# Side-chain swaps in a minibinder for 4-hydroxybenzoyl-CoA thioesterase

The target is 4-hydroxybenzoyl-CoA thioesterase from Alphaproteobacteria. Its site combines an exposed strand edge, a neighbouring helix and the loops around them.

Target sequence: MSGQVFSVERRVRFADCDAAGIVFFPRYFEMLNGVVEDWFAGPLDLSFAELHLRRHASVPTAAIEACFVAPSRLEDDLTFTLAVTRLGGASCTLRHRITSGEALRFEATQTIVHVGASLKPEPWPEALRARIAPFLESAP

Starting minibinder, 63 residues: SLSLSLKAPQTEEDFEELKEKFEEFHKEYYGRDPTKEQIKVFLKKMLPMFGVYEKIKDLLNFN

Computed backbone of the complex, before any changes:
């Protein structure tokens, strides 16, 4: 049984590319940050402005493991997908995939941690946890 | 395909390891070492993601 998958589409722009005409690889991580932010603001109903400025909380990355499968080029149309592979008490692990059509370009596993006003890891607020849970993939 | 595995740096040693991983990956990906400026750009993009930028931003000054 598979959970929900969050999806956004983005065309590769000139500013994303290096002199070789392919996406400069650190840009992928910046794009992933944007996908996570969009996921929070949309399905999780918690904008980063509310999270950071009003709740004094954050969701920093503890680790990220990325596989660069094939280059992406100027004006490629990319589809970003995000699913949750693990939901812990104060953390969760996200699976990211970037495709162009059927061709996989990039995938990553990212662990984020909920850090509250204490500046230490804190359990997910109940309402937020409930909104994350539908994205949890079933176990094999 | 090429893999890159990064963890949030907590110490100066972790920070140096992060730089070394970028240098090694960049060389494998492009076939040449990154410039000093490219290393700075990488760190400025990645450290905020890890939530440690304020703790170690002084370490970003390479000179």
């Amino acid at each position: 049984m598979s959970g929900q998958v969050f999806s956004v589409e983005r065309r590769v722009r000139f500013a994303d590319c290096d002199a070789a005409g392919i996406v400069f690889f650190p840009r992928y991580f910046e794009m992933l940050n944007g996908v996570v932010e969009d996921w929070f603001a949309g399905p999780l109903d918690l904008s980063f402005a509310e999270l950071h400025l009003r709740r004094h909380a954050s969701v920093p990355t503890a680790a990220i493991e990325a596989c660069f499968v094939a280059p992406s080029r100027l004006e490629d149309d990319l589809t970003f997908t995000l699913a949750v592979t693990r939901l812990g008490g104060a953390s969760c692990t996200l699976r990211h995939r970037i495709t162009s059509g059927e061709a996989l370009r990039f995938e990553a596993t990212q662990t984020i941690v909920h850090v509250g006003a204490s500046l230490k890891p804190e359990p997910w607020p109940e309402a937020l946890r409930a909104r994350i849970a539908p994205f949890l993939e079933s176990a094999p | 395909s090429l893999s890159l595995s990064l963890k949030a740096p907590q110490t100066e040693e972790d920070f140096e390891e992060l730089k070394e991983k970028f240098e090694e990956f960049h060389k494998e990906y492009y076939g040449r070492d990154p410039t000093k400026e490219q290393i700075k750009v990488f760190l400025k993009k990645m450290l905020p993601m890890f939530g440690v930028y304020e703790k170690i931003k002084d370490l970003l000054n390479f000179n």

All structures here are computed, and each change in binding reflects a model's judgement of the interface rather than a measurement. Each mutant carries one swap in the binder and is compared with the reference, the best design so far.

## M49Q

Is M49Q bad news for binding?

Prediction: No, it is neither good nor bad. In the binder's second helix, methionine rests against target F29 and T61. Glutamine keeps the F29 contact and the backbone pairing with T61, while leaning toward target N33. A polar side chain seems acceptable here, but the reference keeps methionine.

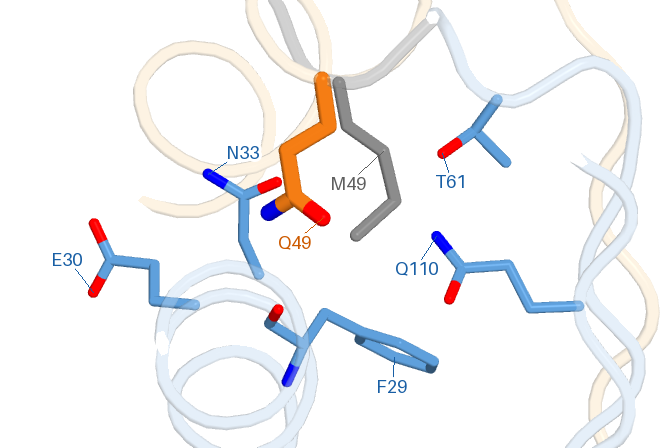
M49Q near target F29, N33 and T61, with the old side chain gray, the new one orange and target residues blue. Dashes in these pictures mark polar contacts in a single prediction; only those that persist from model to model count as bonds in the text.

## K7E

Is K7E favourable or unfavourable for binding?

Prediction: Neither; it looks neutral. Lysine and glutamate alike only graze target A62 and A63 from the binder's strand, which may be why reversing the charge matters so little.

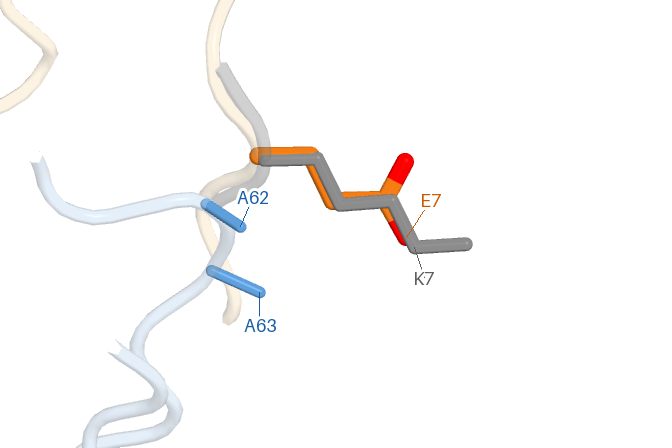
K7E beside target A62 and A63.

## Y30W

If only improved binding is worth the budget, does Y30W qualify?

Prediction: It doesn't; binding goes down. Tyrosine, in the binder's first helix, hydrogen-bonds to target D18 and lies against target F24 and F25. Tryptophan touches target D18 and I22 but gives up the bond and both aromatic contacts, and binder Y29 loses target F25. The larger ring probably fits this corner poorly.

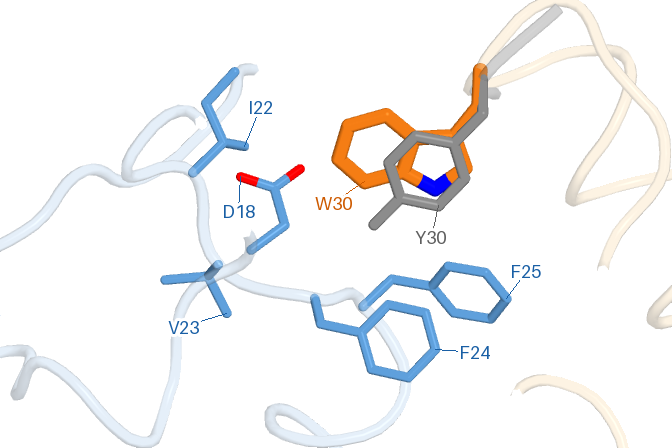
Y30W among target D18, I22, F24 and F25.

## I56F

Does I56F spell bad news for binding?

Prediction: No, it is very good news, and this mutant becomes the reference. Position 56, in the binder's third helix, has no consistent contact with the target before or after. Binder M49 loses its packing against target F29 and T61, which does not explain so large a gain. Phenylalanine may fill out the binder's own core, though that is conjecture.

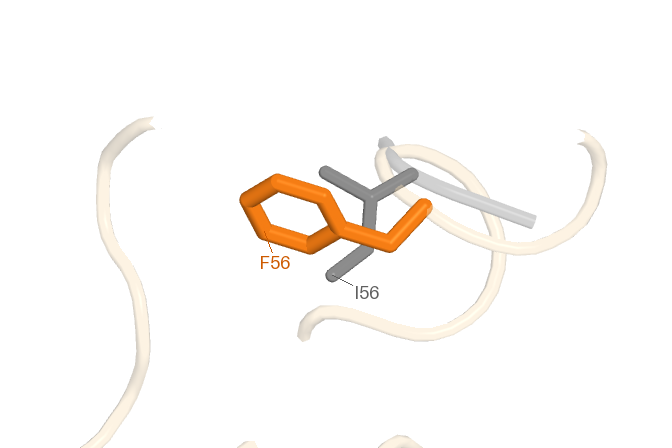
I56F, with no target residue near enough to be drawn.

## K7Y

Does K7Y count as favourable or unfavourable?

Prediction: Neither; binding looks unchanged. Where lysine skims the target strand, tyrosine lies against target A63 and hydrogen-bonds to target E65. These added contacts bring no clear benefit, so lysine stays.

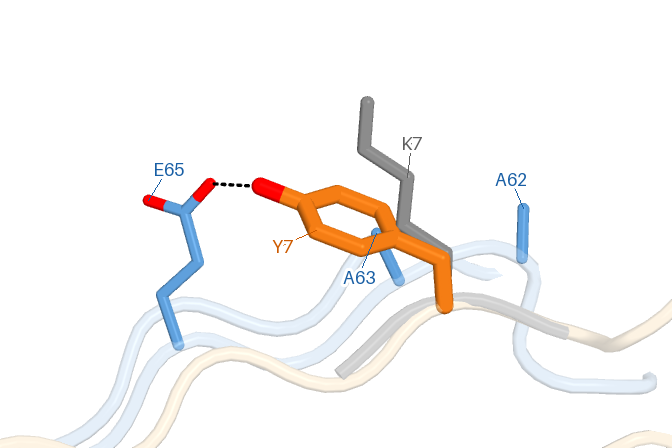
K7Y alongside target A62, A63 and E65.

## L2F

Does L2F earn a place on a budget reserved for better binders?

Prediction: It doesn't; binding is flat. This binder strand position pairs with target F68 through a main-chain hydrogen bond, which either residue can supply.

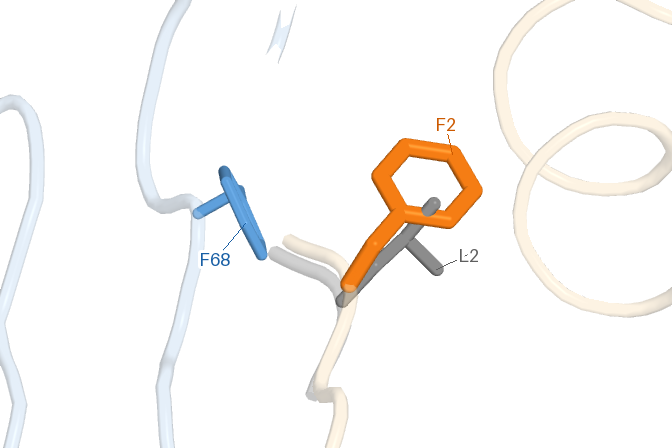
L2F next to target F68.

## G51W

Would G51W be bad news for the binder?

Prediction: Yes, binding weakens. Glycine, in the loop after the binder's second helix, only brushes target P60, whereas tryptophan reaches target H52, S58 and P60. The extra contact does not explain the loss. Glycine allows backbone angles that other residues resist, and the loop may need that freedom.

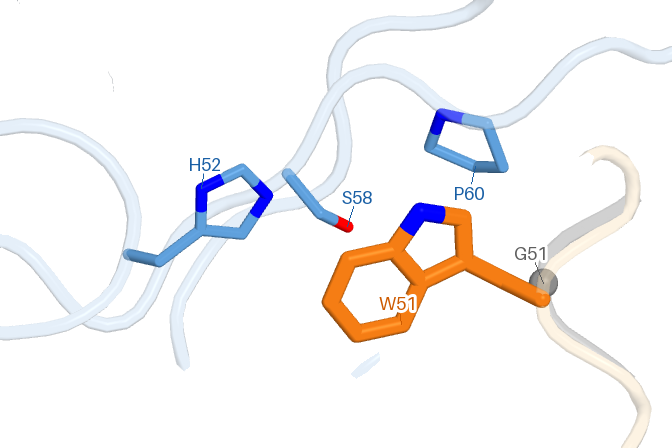
G51W with target H52, S58 and P60.

## L6W

Which is L6W for binding, favourable or unfavourable?

Prediction: Strongly unfavourable. Leucine on the binder's strand meets target I64 with both backbone and side chain. Tryptophan retains the backbone hydrogen bond, but its ring sits against target F29 instead. It is plausibly too bulky for the space between the target's strand and helix.

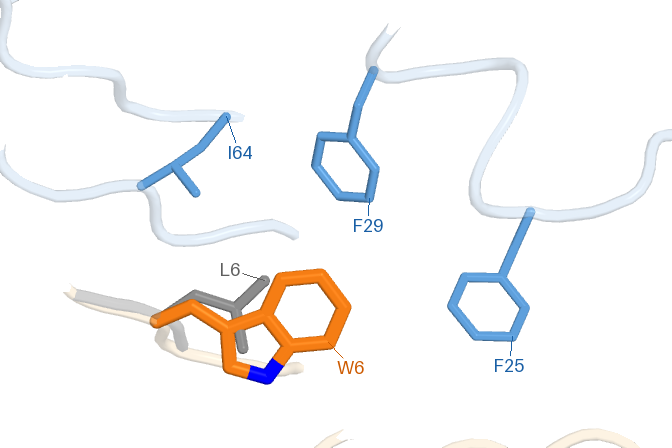
L6W near target F25, F29 and I64.

## M49S

With funds only for stronger binding, does M49S qualify?

Prediction: It doesn't; binding stays level. Methionine in the current reference leans on target N33. Serine trades that for hydrogen bonds to target N33 and T61 and preserves the backbone pairing with T61, apparently an even exchange.

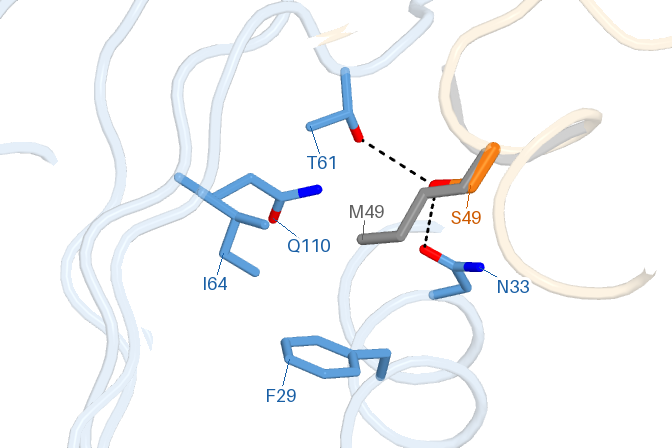
M49S amid target F29, N33 and T61.

## L4I

Is L4I bad news at this interface?

Prediction: No, nor is it good news. Leucine on the binder's strand nestles against target F29 and F68. Isoleucine loses those contacts but keeps the backbone hydrogen bond to target A66. The exact shape of this hydrophobic side chain seems negotiable.

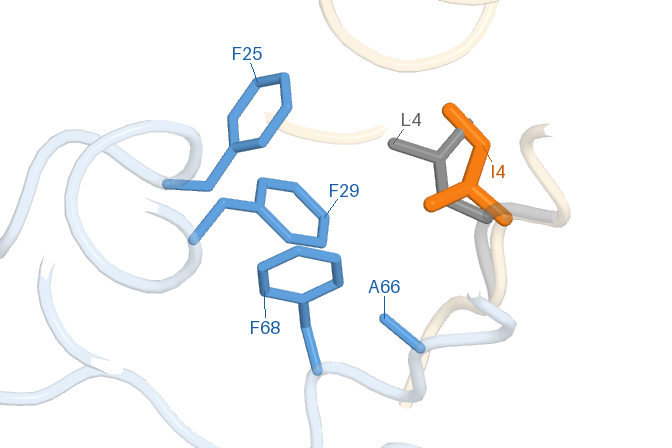
L4I facing target F29, A66 and F68.

## S1G

Is the effect of S1G favourable or unfavourable?

Prediction: Neither; it appears neutral. Serine at the binder's tip rests on target V69, while glycine makes only glancing contact with target C67, F68 and V69. The terminal side chain probably contributes little.

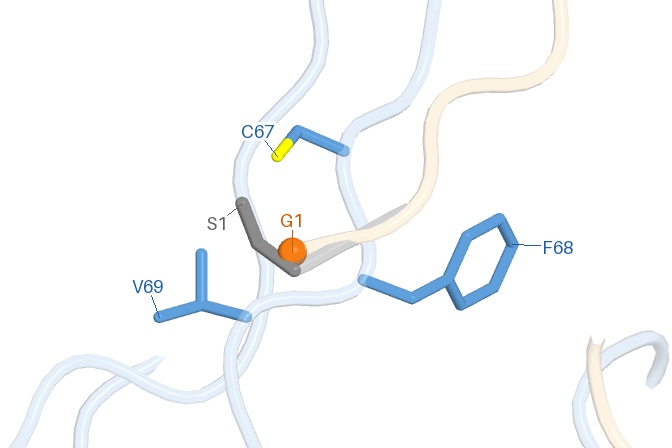
S1G by target C67, F68 and V69.

## S5K

Does S5K make the cut if binding must improve?

Prediction: It doesn't; binding is about the same. Serine on the binder's strand hardly reaches target I64 and E65. Lysine lies along E65, but despite their opposite charges, no salt bridge appears.

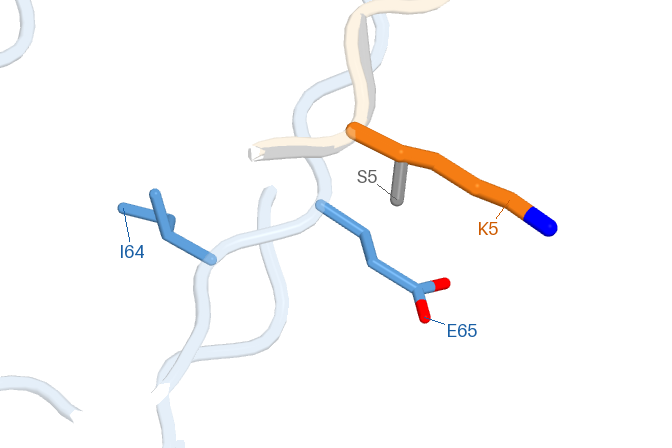
S5K opposite target I64 and E65.

## Q38R

Should Q38R be read as bad news for binding?

Prediction: No, it makes little difference. Arginine in the binder's second helix keeps glutamine's contact with target F24 and adds a salt bridge to target D18. The cost of drawing both charges away from water may cancel their attraction.

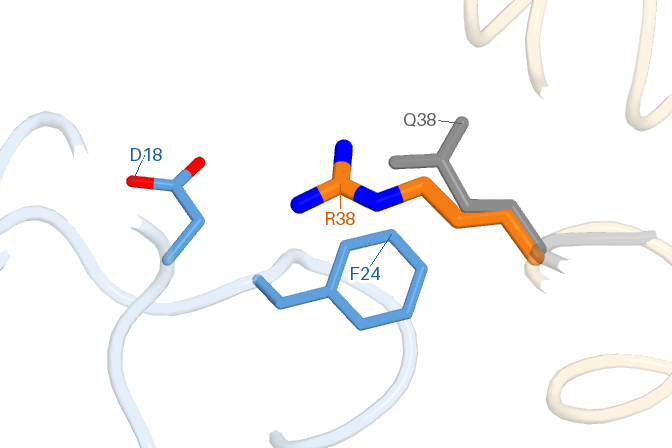
Q38R close to target D18 and F24.

## L4D

Is L4D a favourable or an unfavourable swap?

Prediction: Unfavourable, by a wide margin. Aspartate keeps the backbone bond to target A66 but loses leucine's contacts with target F29 and F68. Binder Y29 also parts from target I22, and binder Y30 from target D18. Isoleucine sheds the same F29, F68 and I22 contacts harmlessly, so the likelier cause is a charge in aromatic surroundings, perhaps compounded by the disturbance at Y30.

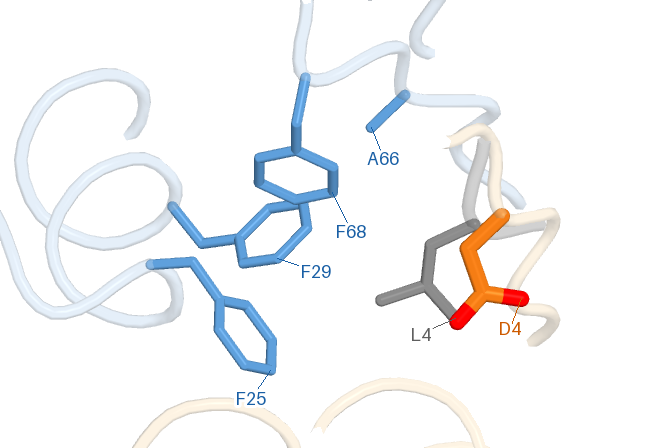
L4D among target F25, F29, A66 and F68.

## M49Y

On a budget for improvements alone, does M49Y qualify?

Prediction: It doesn't; binding drops. Tyrosine leaves methionine's contact with target N33, presses against target F29, T61 and I64, and hydrogen-bonds to target Q110. Binder L6 meanwhile loses touch with I64. Since glutamine and serine are tolerated here, the rigid ring may be crowding its neighbours.

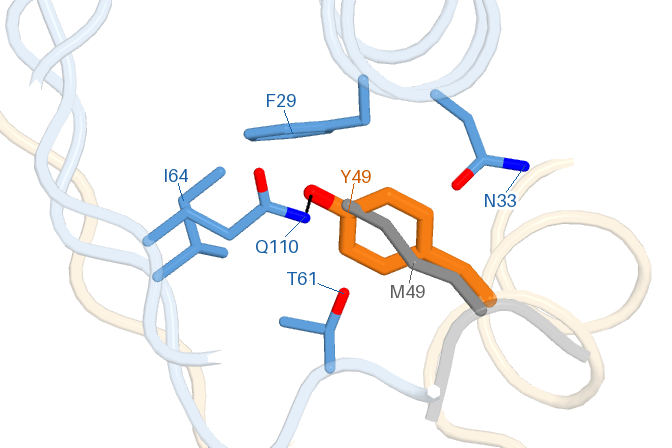
M49Y surrounded by target F29, T61, I64 and Q110.

## K45I

Does K45I mean bad news for binding?

Prediction: No, it is good news, and the swap joins I56F in the reference. Lysine in the binder's second helix forms a salt bridge with target E30. Isoleucine gives that up and settles against P26, R27, F29 and E30 of the target helix. Binder F22 gains target F24 and P26, and binder L6 shifts from target I64 to F29. Broad nonpolar contact seems to suit this patch better than a charge pair.

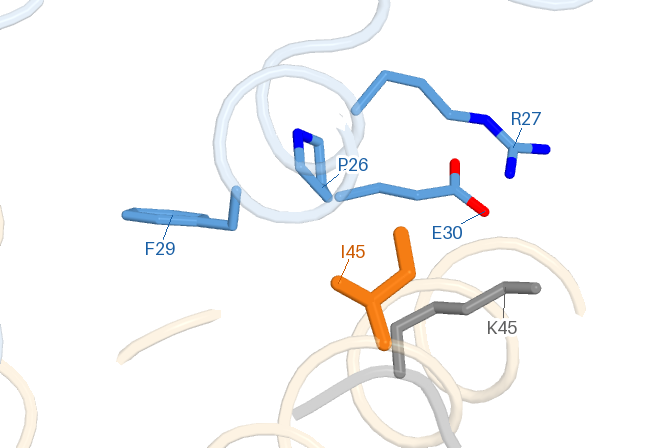
K45I against target P26, R27, F29 and E30.

## S5Y

Would S5Y be favourable or unfavourable for binding?

Prediction: Neither; it comes out about even. Tyrosine covers target A63 and E65, where serine only skirts the strand. Elsewhere, binder Y30 moves its hydrogen bond from target D18 to the backbone of target F25. As with lysine, a longer reach from position 5 brings no evident reward.

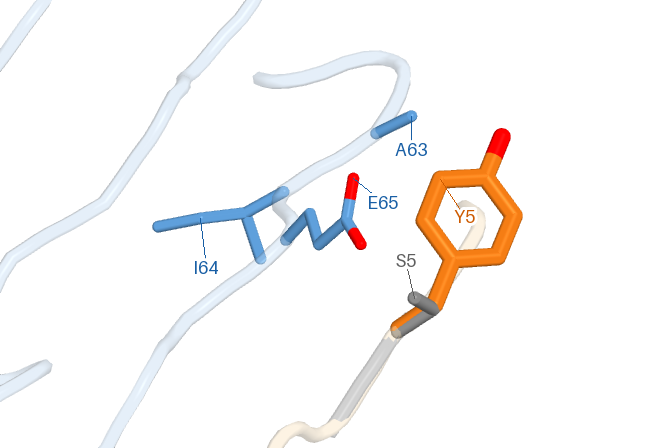
S5Y across from target A63, I64 and E65.

## A8H

If spending is limited to gains in binding, does A8H qualify?

Prediction: It doesn't; binding holds steady. Just past the binder's strand, histidine touches target A62 and bonds to its backbone as alanine does, so the ring seems to add nothing.

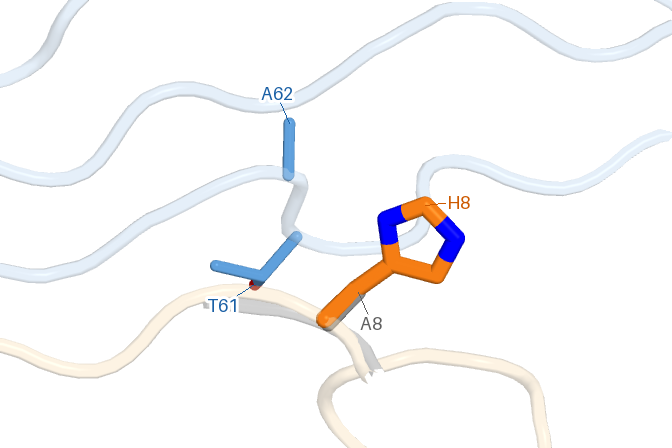
A8H beside target T61 and A62.

## I56F and K45I together

The best design carries I56F and K45I and is predicted to bind far better than the start, with a confidently modelled interface.

Final sequence: SLSLSLKAPQTEEDFEELKEKFEEFHKEYYGRDPTKEQIKVFLKIMLPMFGVYEKFKDLLNFN

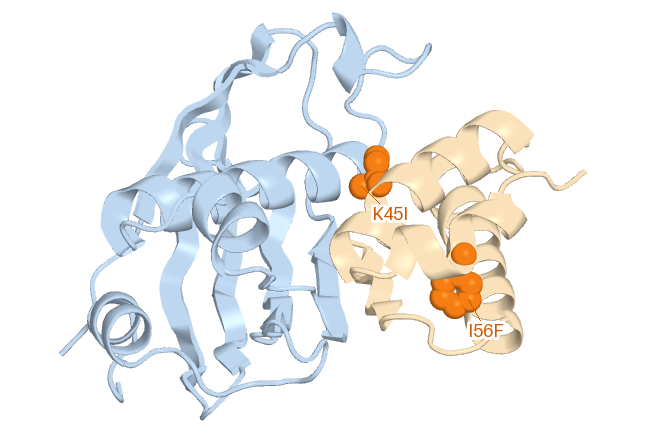
The whole final complex, with the target pale blue, the binder pale orange and the I56F and K45I side chains as orange spheres.

What does this target want from a binder?

The predictions favour a strand whose backbone, at binder positions 2, 4, 6 and 8, pairs with target F68, A66, I64 and A62. Position 4 suits leucine or isoleucine, and position 6 prefers leucine to tryptophan. The swaps tried at 1, 2, 5, 7 and 8 make little difference.

Beside the strand, the favoured design covers target F24, F25, P26 and F29 with helix residues including binder F22, F25, Y29, F42 and M46, though none of these is varied here. Binder position 30 does better with tyrosine than tryptophan, 45 with isoleucine than lysine, and 49 with a small or flexible side chain. Away from the interface, phenylalanine is strongly favoured over isoleucine at 56.

The predictions argue most against aspartate at binder position 4 and tryptophan at 6, and also against tyrosine at 49 and tryptophan at 30 or 51. Added contacts alone are a poor guide: a side chain's size and polarity also need to suit its surroundings.